Side-chain replacements in a minibinder against a DUF4440 protein

The target is a DUF4440 domain-containing protein from Sphingomonadales.

Target sequence: MRIAPLFALLLLAGCEQPPAAPTAEQPQQPAAAPQADVSIETLRRIGDRFDAAQINKDAAALEVLVADDLVFVGSDGQRQDKRGFIAGYTDPDVTFDPIAIKDRVFIPLGPDAGLVGGDVVLSGTSDGQPFASRIRFADTFRRVDGEWRAVHIQSTRVQEPDQP

Starting binder and first baseline: MSDLSPEQKRIVRRTIRRWIRRNGKPETVEELYELKREAKRRLREAGFSKEEVSKFFAKNKALFYGMIANPDEDEDEDEDD

A model of the two together, with the target as the first chain:
């Protein structure tokens, strides 16, 4: 029945601001991260990085830009994985011509996901043979722990009407 | 050019399956390139010319990586299809 709690820790928090201040400076932790959708600018930047890494055969960049559980469906319909995707683009038997992506598509899918698509002619030399293929693609990215990675890539070959 | 792909596909798939049984699934791009070189070697041993092997891989690059990703998918039994 004493006022024993009198000098209680509440009042003696000497290292801190006034009692409300230390814990009341509780905004030390930022408010919960905004839940706005990922911006088109961010998706464009991610897509540009990813496309450059592919054309420049940058295996190290692709390793961090692709999820370990990637599903890749190539333009011929074959389902591949992360290792196949990277190896296909970095294959020393393959060279790529410069590209120009048209009809870009950016679809935010919430704060931590988005789709980047486009229409491109991918061309070059593969195993000593010239190749050229017009594809329409969709790359779906997810952000986990601050890192954006492709989780699904779909490519579709586009044929011209006159071609057999 | 005649279609040599069925025999080449069988040899390549058998090579991939044997590699994976011995080494596990490739975990690095360097292992994938080693497997590609082994598949090329096996095609040459089977009598395909260097040019025929090059044309096979130029035409079937995605199939090759798809076989590695899905070594048992939709395939017949072990060696005899």
């Amino acid at each position: 029945m004493r006022i024993a709690p009198l000098f209680a820790l509440l009042l003696l928090a000497g290292c801190e601001q006034p009692p409300a201040a230390p814990t009341a400076e509780q905004p030390q932790q930022p408010a919960a991260a905004p839940q706005a959708d990922v911006s088109i600018e961010t998706l464009r930047r991610i897509g540009d990085r990813f496309d450059a890494a592919q054309i420049n055969k940058d295996a190290a960049a692709l390793e961090v830009l692709v999820a370990d559980d990637l599903v890749f469906v190539g333009s011929d319909g074959q389902r591949q994985d992360k290792r196949g995707f990277i190896a296909g683009y970095t294959d020393p038997d393959v060279t790529f011509d410069p590209i120009a992506i048209k009809d870009r598509v950016f679809i935010p899918l919430g704060p931590d996901a988005g789709l980047v698509g486009g229409d491109v002619v991918l061309s070059g030399t593969s195993d000593g043979q010239p190749f050229a293929s017009r594809i329409r693609f969709a790359d779906t990215f997810r952000r986990v722990d601050g890192e954006w990675r492709a989780v699904h890539i779909q490519s579709t070959r586009v044929q011209e009407p006159d071609q057999p | 050019m005649s279609d040599l792909s069925p025999e080449q596909k069988r040899i390549v798939r058998r090579t991939i399956r044997r590699w994976i049984r011995r080494n596990g699934k490739p975990e690095t791009v360097e292992e994938l390139y080693e497997l590609k070189r082994e598949a090329k070697r096996r095609l040459r041993e089977a009598g395909f010319s260097k040019e025929e092997v090059s044309k096979f891989f130029a035409k079937n690059k995605a199939l090759f990586y798809g076989m590695i990703a899905n070594p048992d998918e939709d395939e017949d039994e072990d060696e005899d299809d």

All structures and outcomes here come from computation, not from experiment.

1. Q: Binder Tyr33, in helix 2, hydrogen-bonds to target Ala87, Thr90 and Asp91 and rests against Pro92, while binder Ala58, in helix 3, touches target Gln129. What verdict would you give Tyr33Val/Ala58Trp?

A: Unfavourable; predicted binding drops sharply. Val33 meets target Asp91 and Pro92 without hydrogen bonds, and Trp58 lies against target Phe131. The binder shifts, and its Lys36 loses salt bridges to target Asp93 and Asp127. Either replacement could be responsible.

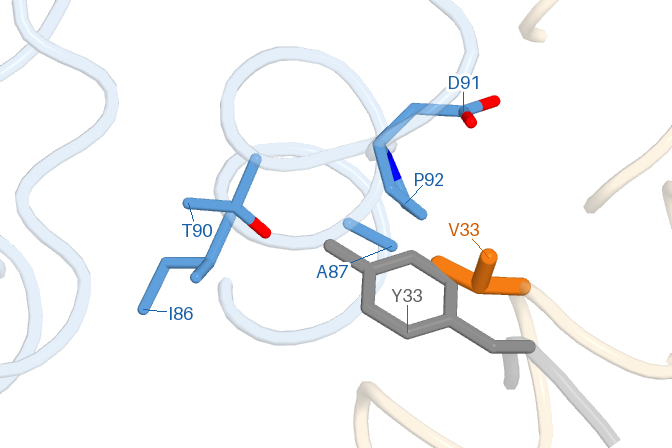
Tyr33Val near target Ala87, Thr90, Asp91 and Pro92, with the old side chain gray, the new one orange and target residues blue. Throughout, dashed lines are the polar contacts of just the one model drawn; a bond that most other predictions lack is treated as absent in the text.

2. Q: In helix 2, binder Val29 sits against target Ile86 and Ala87, a turn from the hydrogen-bonding Tyr33. Weaker or stronger: the binder with Val29Ile/Tyr33Ser?

A: Much weaker, by prediction. No reliable bound arrangement emerges, so the new contacts are unknown. Serine is probably too short to stand in for tyrosine, though isoleucine may contribute.

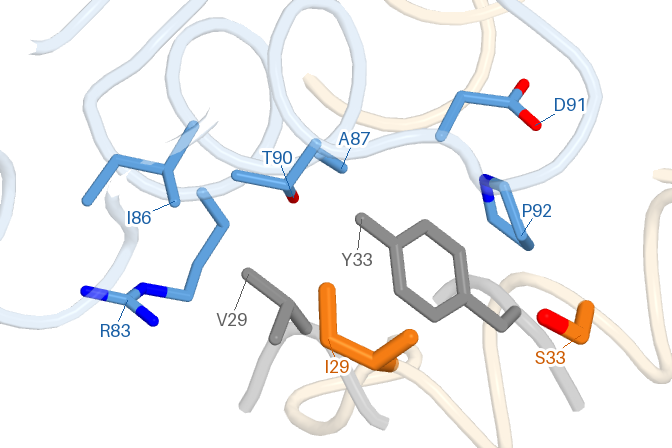
Val29Ile/Tyr33Ser near target Ile86, Ala87, Thr90 and Asp91.

3. Q: Binder Thr28, in a loop, only grazes target Arg83. How would you rate Thr28Ser?

A: Neutral, most likely, for predicted binding. Serine makes the same marginal contact, suggesting that threonine's methyl group adds little.

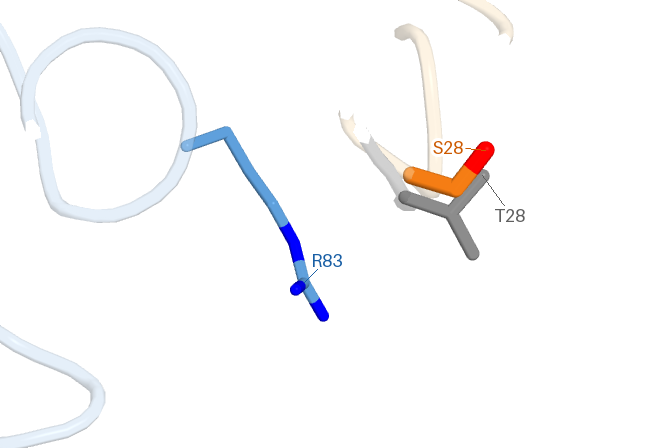
Thr28Ser beside target Arg83.

4. Q: Binder Gln8, in helix 1, has no lasting contact with the target. Does Gln8Met improve recognition?

A: No; modelled recognition is essentially unaffected. Methionine also stays out of the interface, and the starting binder remains the baseline.

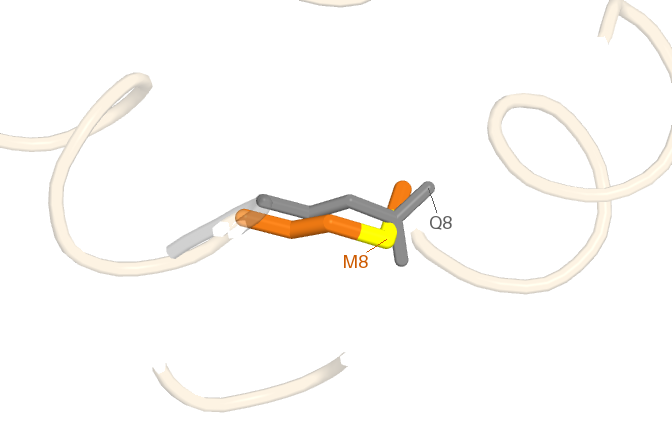
Gln8Met, with no target residue near enough to show.

5. Q: Binder Lys55, in helix 3, touches target Gln129. Binder Tyr65, in helix 4, lies against target Gln80, Gly84, Ala87 and Gly88 and hydrogen-bonds to Asp91. What is your verdict on Lys55Gln/Tyr65Phe?

A: Unfavourable; computed binding falls steeply. Both new residues keep the packing, and binder Ser54 gains a hydrogen bond to the backbone of target Asp127, but Phe65 has no hydroxyl for Asp91. That loss is a plausible cause, as is removing lysine's charge near an acidic target loop.

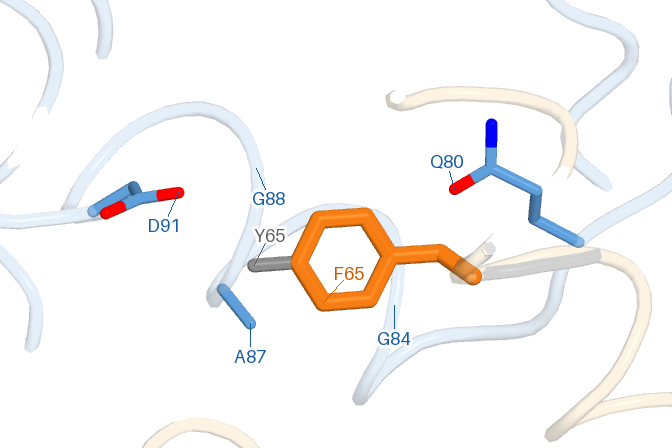
Tyr65Phe among target Gln80, Gly84, Ala87, Gly88 and Asp91.

6. Q: Binder Gly66, in helix 4, skims the target strand from Gln78 to Gln80, and binder Asn70, in the following loop, hydrogen-bonds to the backbone and side chain of target Arg79. Weaker or stronger with Gly66Gln/Asn70Ile?

A: Weaker, in the model. Gln66 meets target Gln78 and Arg79 and bonds to the latter's backbone, while Ile70 merely leans on Arg79. Losing asparagine's hydrogen bonds may outweigh the gain, or glutamine may crowd the strand.

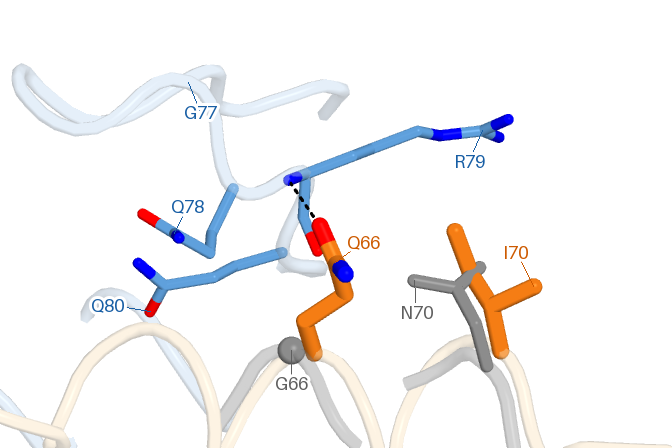
Gly66Gln/Asn70Ile along target Gln78, Arg79 and Gln80.

7. Q: Binder Ala58 sets its small side chain against target Gln129. How does Ala58Phe rate?

A: Very harmful to predicted binding, most likely. The ring reaches target Ser126 and Phe131, contacts that do not themselves explain the loss. Bulk here may hinder seating, which would also fit the tryptophan in design 1.

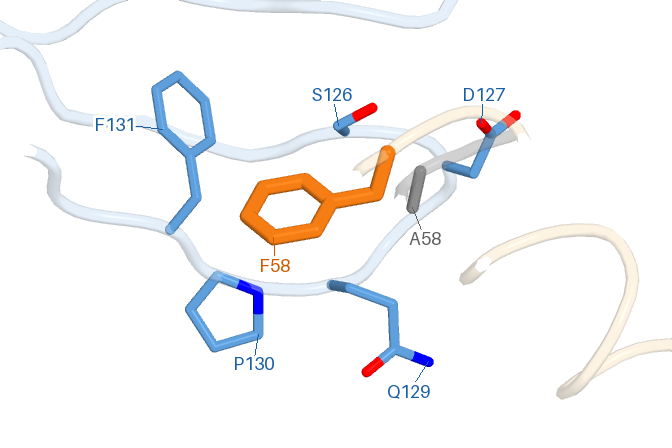
Ala58Phe near target Ser126, Gln129 and Phe131.

8. Q: Binder Gln8 lies outside the interface, and binder Ala62, in helix 4, touches target Gln78. Does Gln8Met/Ala62Gln confer improved recognition?

A: Yes, predicted recognition improves, and this design becomes the baseline. Met8 still makes no lasting contact, but Gln62 reaches target Phe72 and hydrogen-bonds to Gln80, while binder Leu63 gains a backbone hydrogen bond with target Asp76. Since Gln8Met alone is neutral, the gain probably comes from glutamine's reach and its amide.

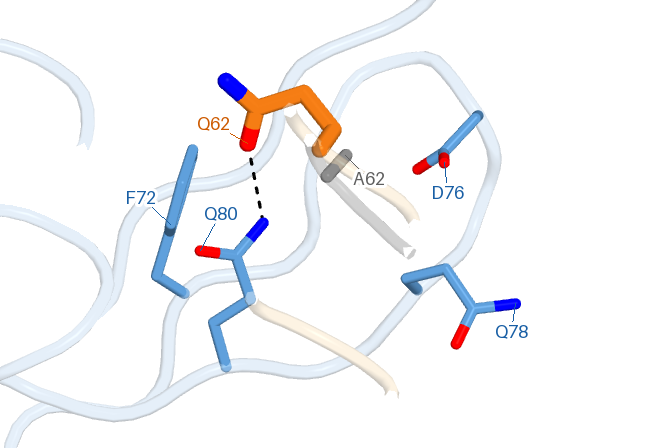
Ala62Gln among target Phe72, Asp76, Gln78 and Gln80.

9. Q: Binder Gly66 makes only glancing contact with target Gln78, Arg79 and Gln80. What verdict would you give Gly66Asp?

A: Unfavourable; expected binding goes far down, and the binder cannot be placed with confidence. Together with design 6, this suggests that a side chain here obstructs the approach to the strand; aspartate's charge may add to the cost.

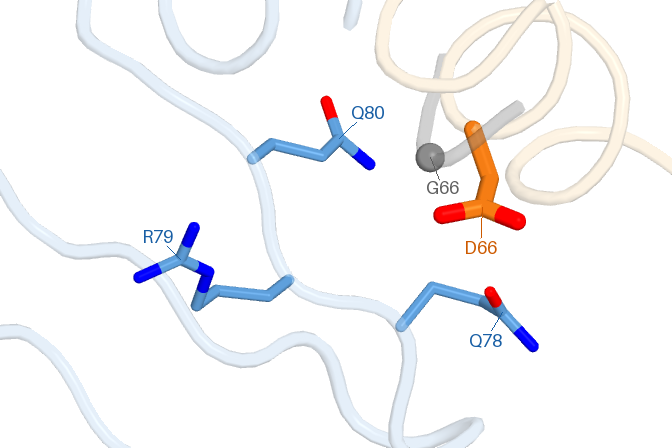
Gly66Asp beside target Gln78, Arg79 and Gln80.

10. Q: Binder Lys61, in the loop before helix 4, rests on target Val94. Weaker or stronger: the binder with Lys61Leu?

A: Stronger, by prediction, so the replacement joins the baseline. Leu61 only brushes target Asp91, Val94 and Ser126, while binder Gln62 trades target Phe72 for Asp76. These contacts leave the gain unexplained, though leucine may suit the nonpolar Val94 better than a charged residue does.

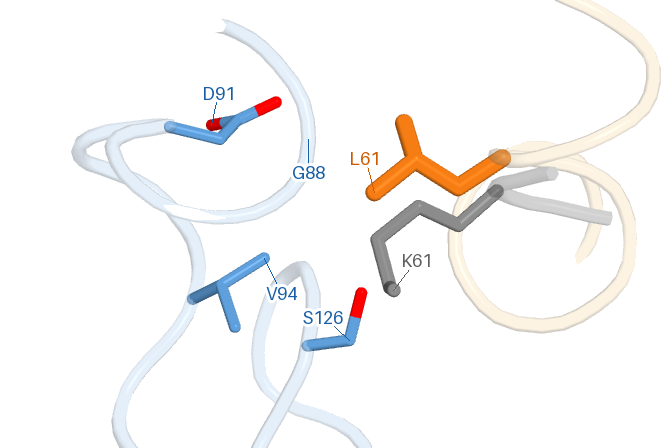
Lys61Leu near target Asp91, Val94 and Ser126.

11. Q: In this baseline, binder Thr28 still scarcely reaches target Arg83. How would you rate Thr28Ser here?

A: Neutral, most likely, as modelled. Ser28 is just as peripheral, and threonine stays.

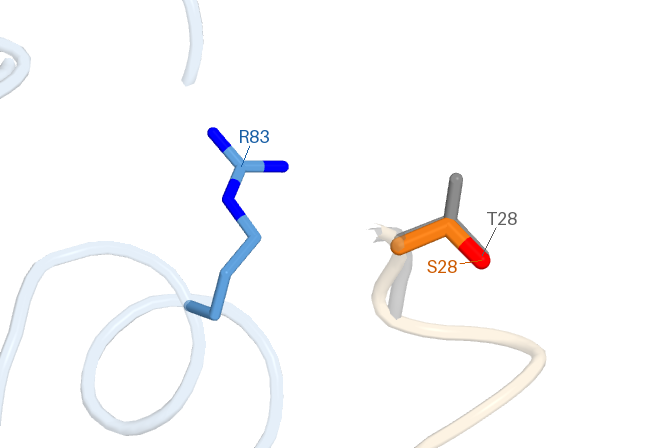
Thr28Ser next to target Arg83.

12. Q: Binder Asp3, in helix 1, has no regular partner on the target. Does Asp3Glu improve recognition?

A: No; computed recognition is about the same. Glutamate keeps the charge and likewise finds no partner, so the baseline stands.

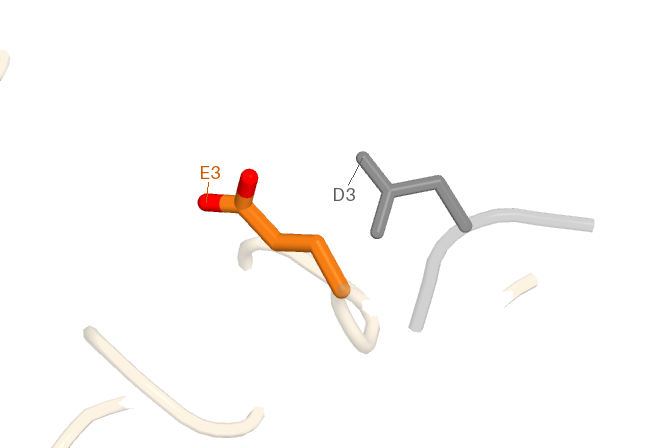
Asp3Glu, with the old binder overlaid on the new pose and no target residue close enough to draw.

13. Q: Binder Lys50, in helix 3, makes no persistent target contact. What is your verdict on Lys50Glu?

A: Neutral; predicted binding is flat, and lysine stays. Glu50 does not engage the target either, which probably explains why even a charge reversal is tolerated.

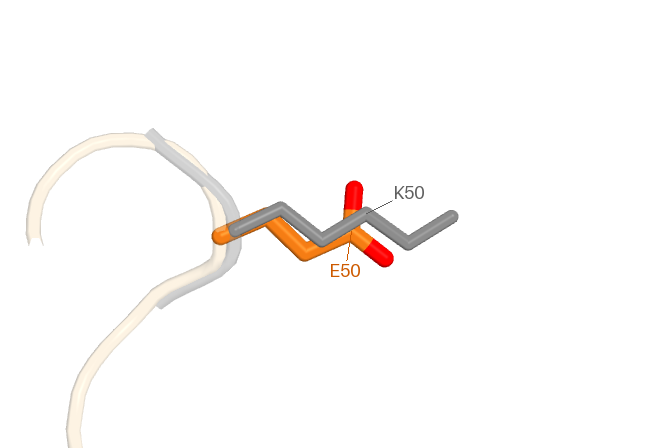
Lys50Glu, with no target residue in range.

14. Q: Binder Tyr33 lies against target Ala87, Asp91 and Pro92 and hydrogen-bonds to Thr90 and the nearby target backbone. Weaker or stronger with Tyr33Leu?

A: Weaker, by prediction. Leu33 still touches Asp91 and Pro92 but loses Ala87 and the hydrogen bonds. Nonpolar contact alone seems insufficient, consistent with the losses in the valine and serine designs.

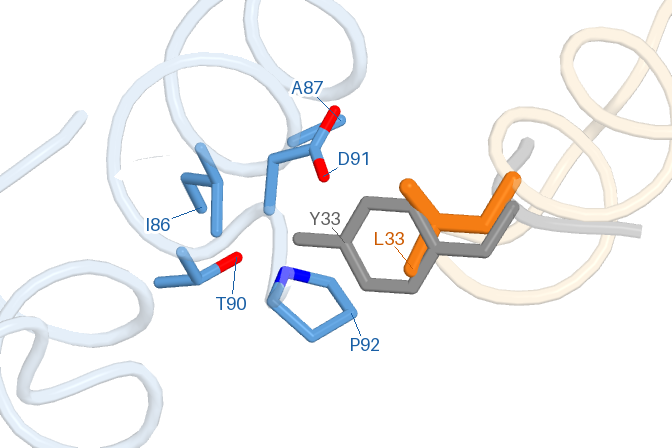
Tyr33Leu near target Ala87, Thr90, Asp91 and Pro92.

15. Q: Binder Ile68, in helix 4, has no sustained contact with the target. How would you rate Ile68Thr?

A: Beneficial for predicted binding, most likely, and it enters the baseline. Thr68 also stays off the target, so its own contacts offer no explanation. Binder Leu61 now settles against target Val94 and Phe131, and binder Ser54 against Gln129. Meanwhile binder Ala58 leaves target Ser126 and Gln129, and binder Lys36 loses its salt bridge to Asp127. The effect may be indirect, through subtle repacking.

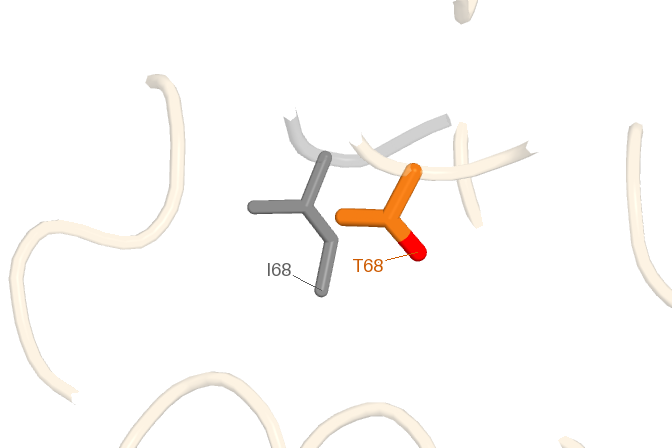
Ile68Thr, with no target residue near enough to appear.

The best design overall carries Gln8Met/Lys61Leu/Ala62Gln/Ile68Thr and is predicted to bind far better than the starting binder, with a confidently modelled interface.

Final sequence: MSDLSPEMKRIVRRTIRRWIRRNGKPETVEELYELKREAKRRLREAGFSKEEVSKFFAKNLQLFYGMTANPDEDEDEDEDD

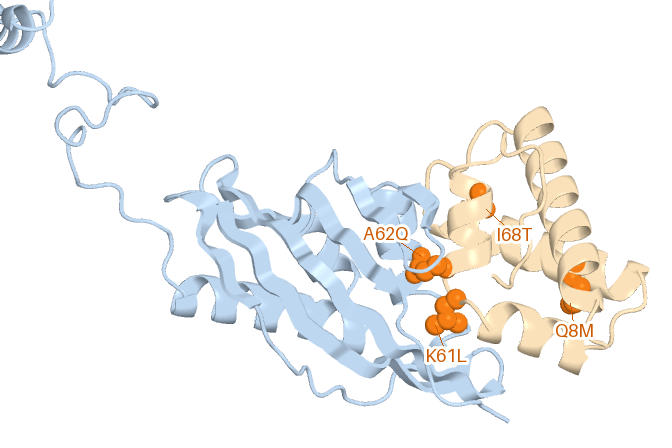
The final complex, with the target pale blue, the binder pale orange and the replaced side chains as orange spheres.

The predictions favour tyrosines at binder positions 33 and 65, whose rings cover the target helix around Ala87 and whose hydroxyls can hydrogen-bond around Thr90 and Asp91. Nonpolar binder Val29 and Leu32 line the same helix, while Lys36 and Lys40 supply positive charge for target Asp91, Asp93 and Asp127. They also favour a leucine at binder position 61 for target Val94 and Phe131, a glutamine at 62 for target Phe72 and Gln80, and, apparently indirectly, a threonine at 68. Binder Asn70 is probably worth keeping for its hydrogen bonds to the target strand.

The predictions argue against smaller side chains at binder position 33, aromatic bulk at 58 and aspartate in place of Gly66, and less certainly against removing the Tyr65 hydroxyl. The replacements tried at binder positions 3, 8, 28 and 50 make little computed difference.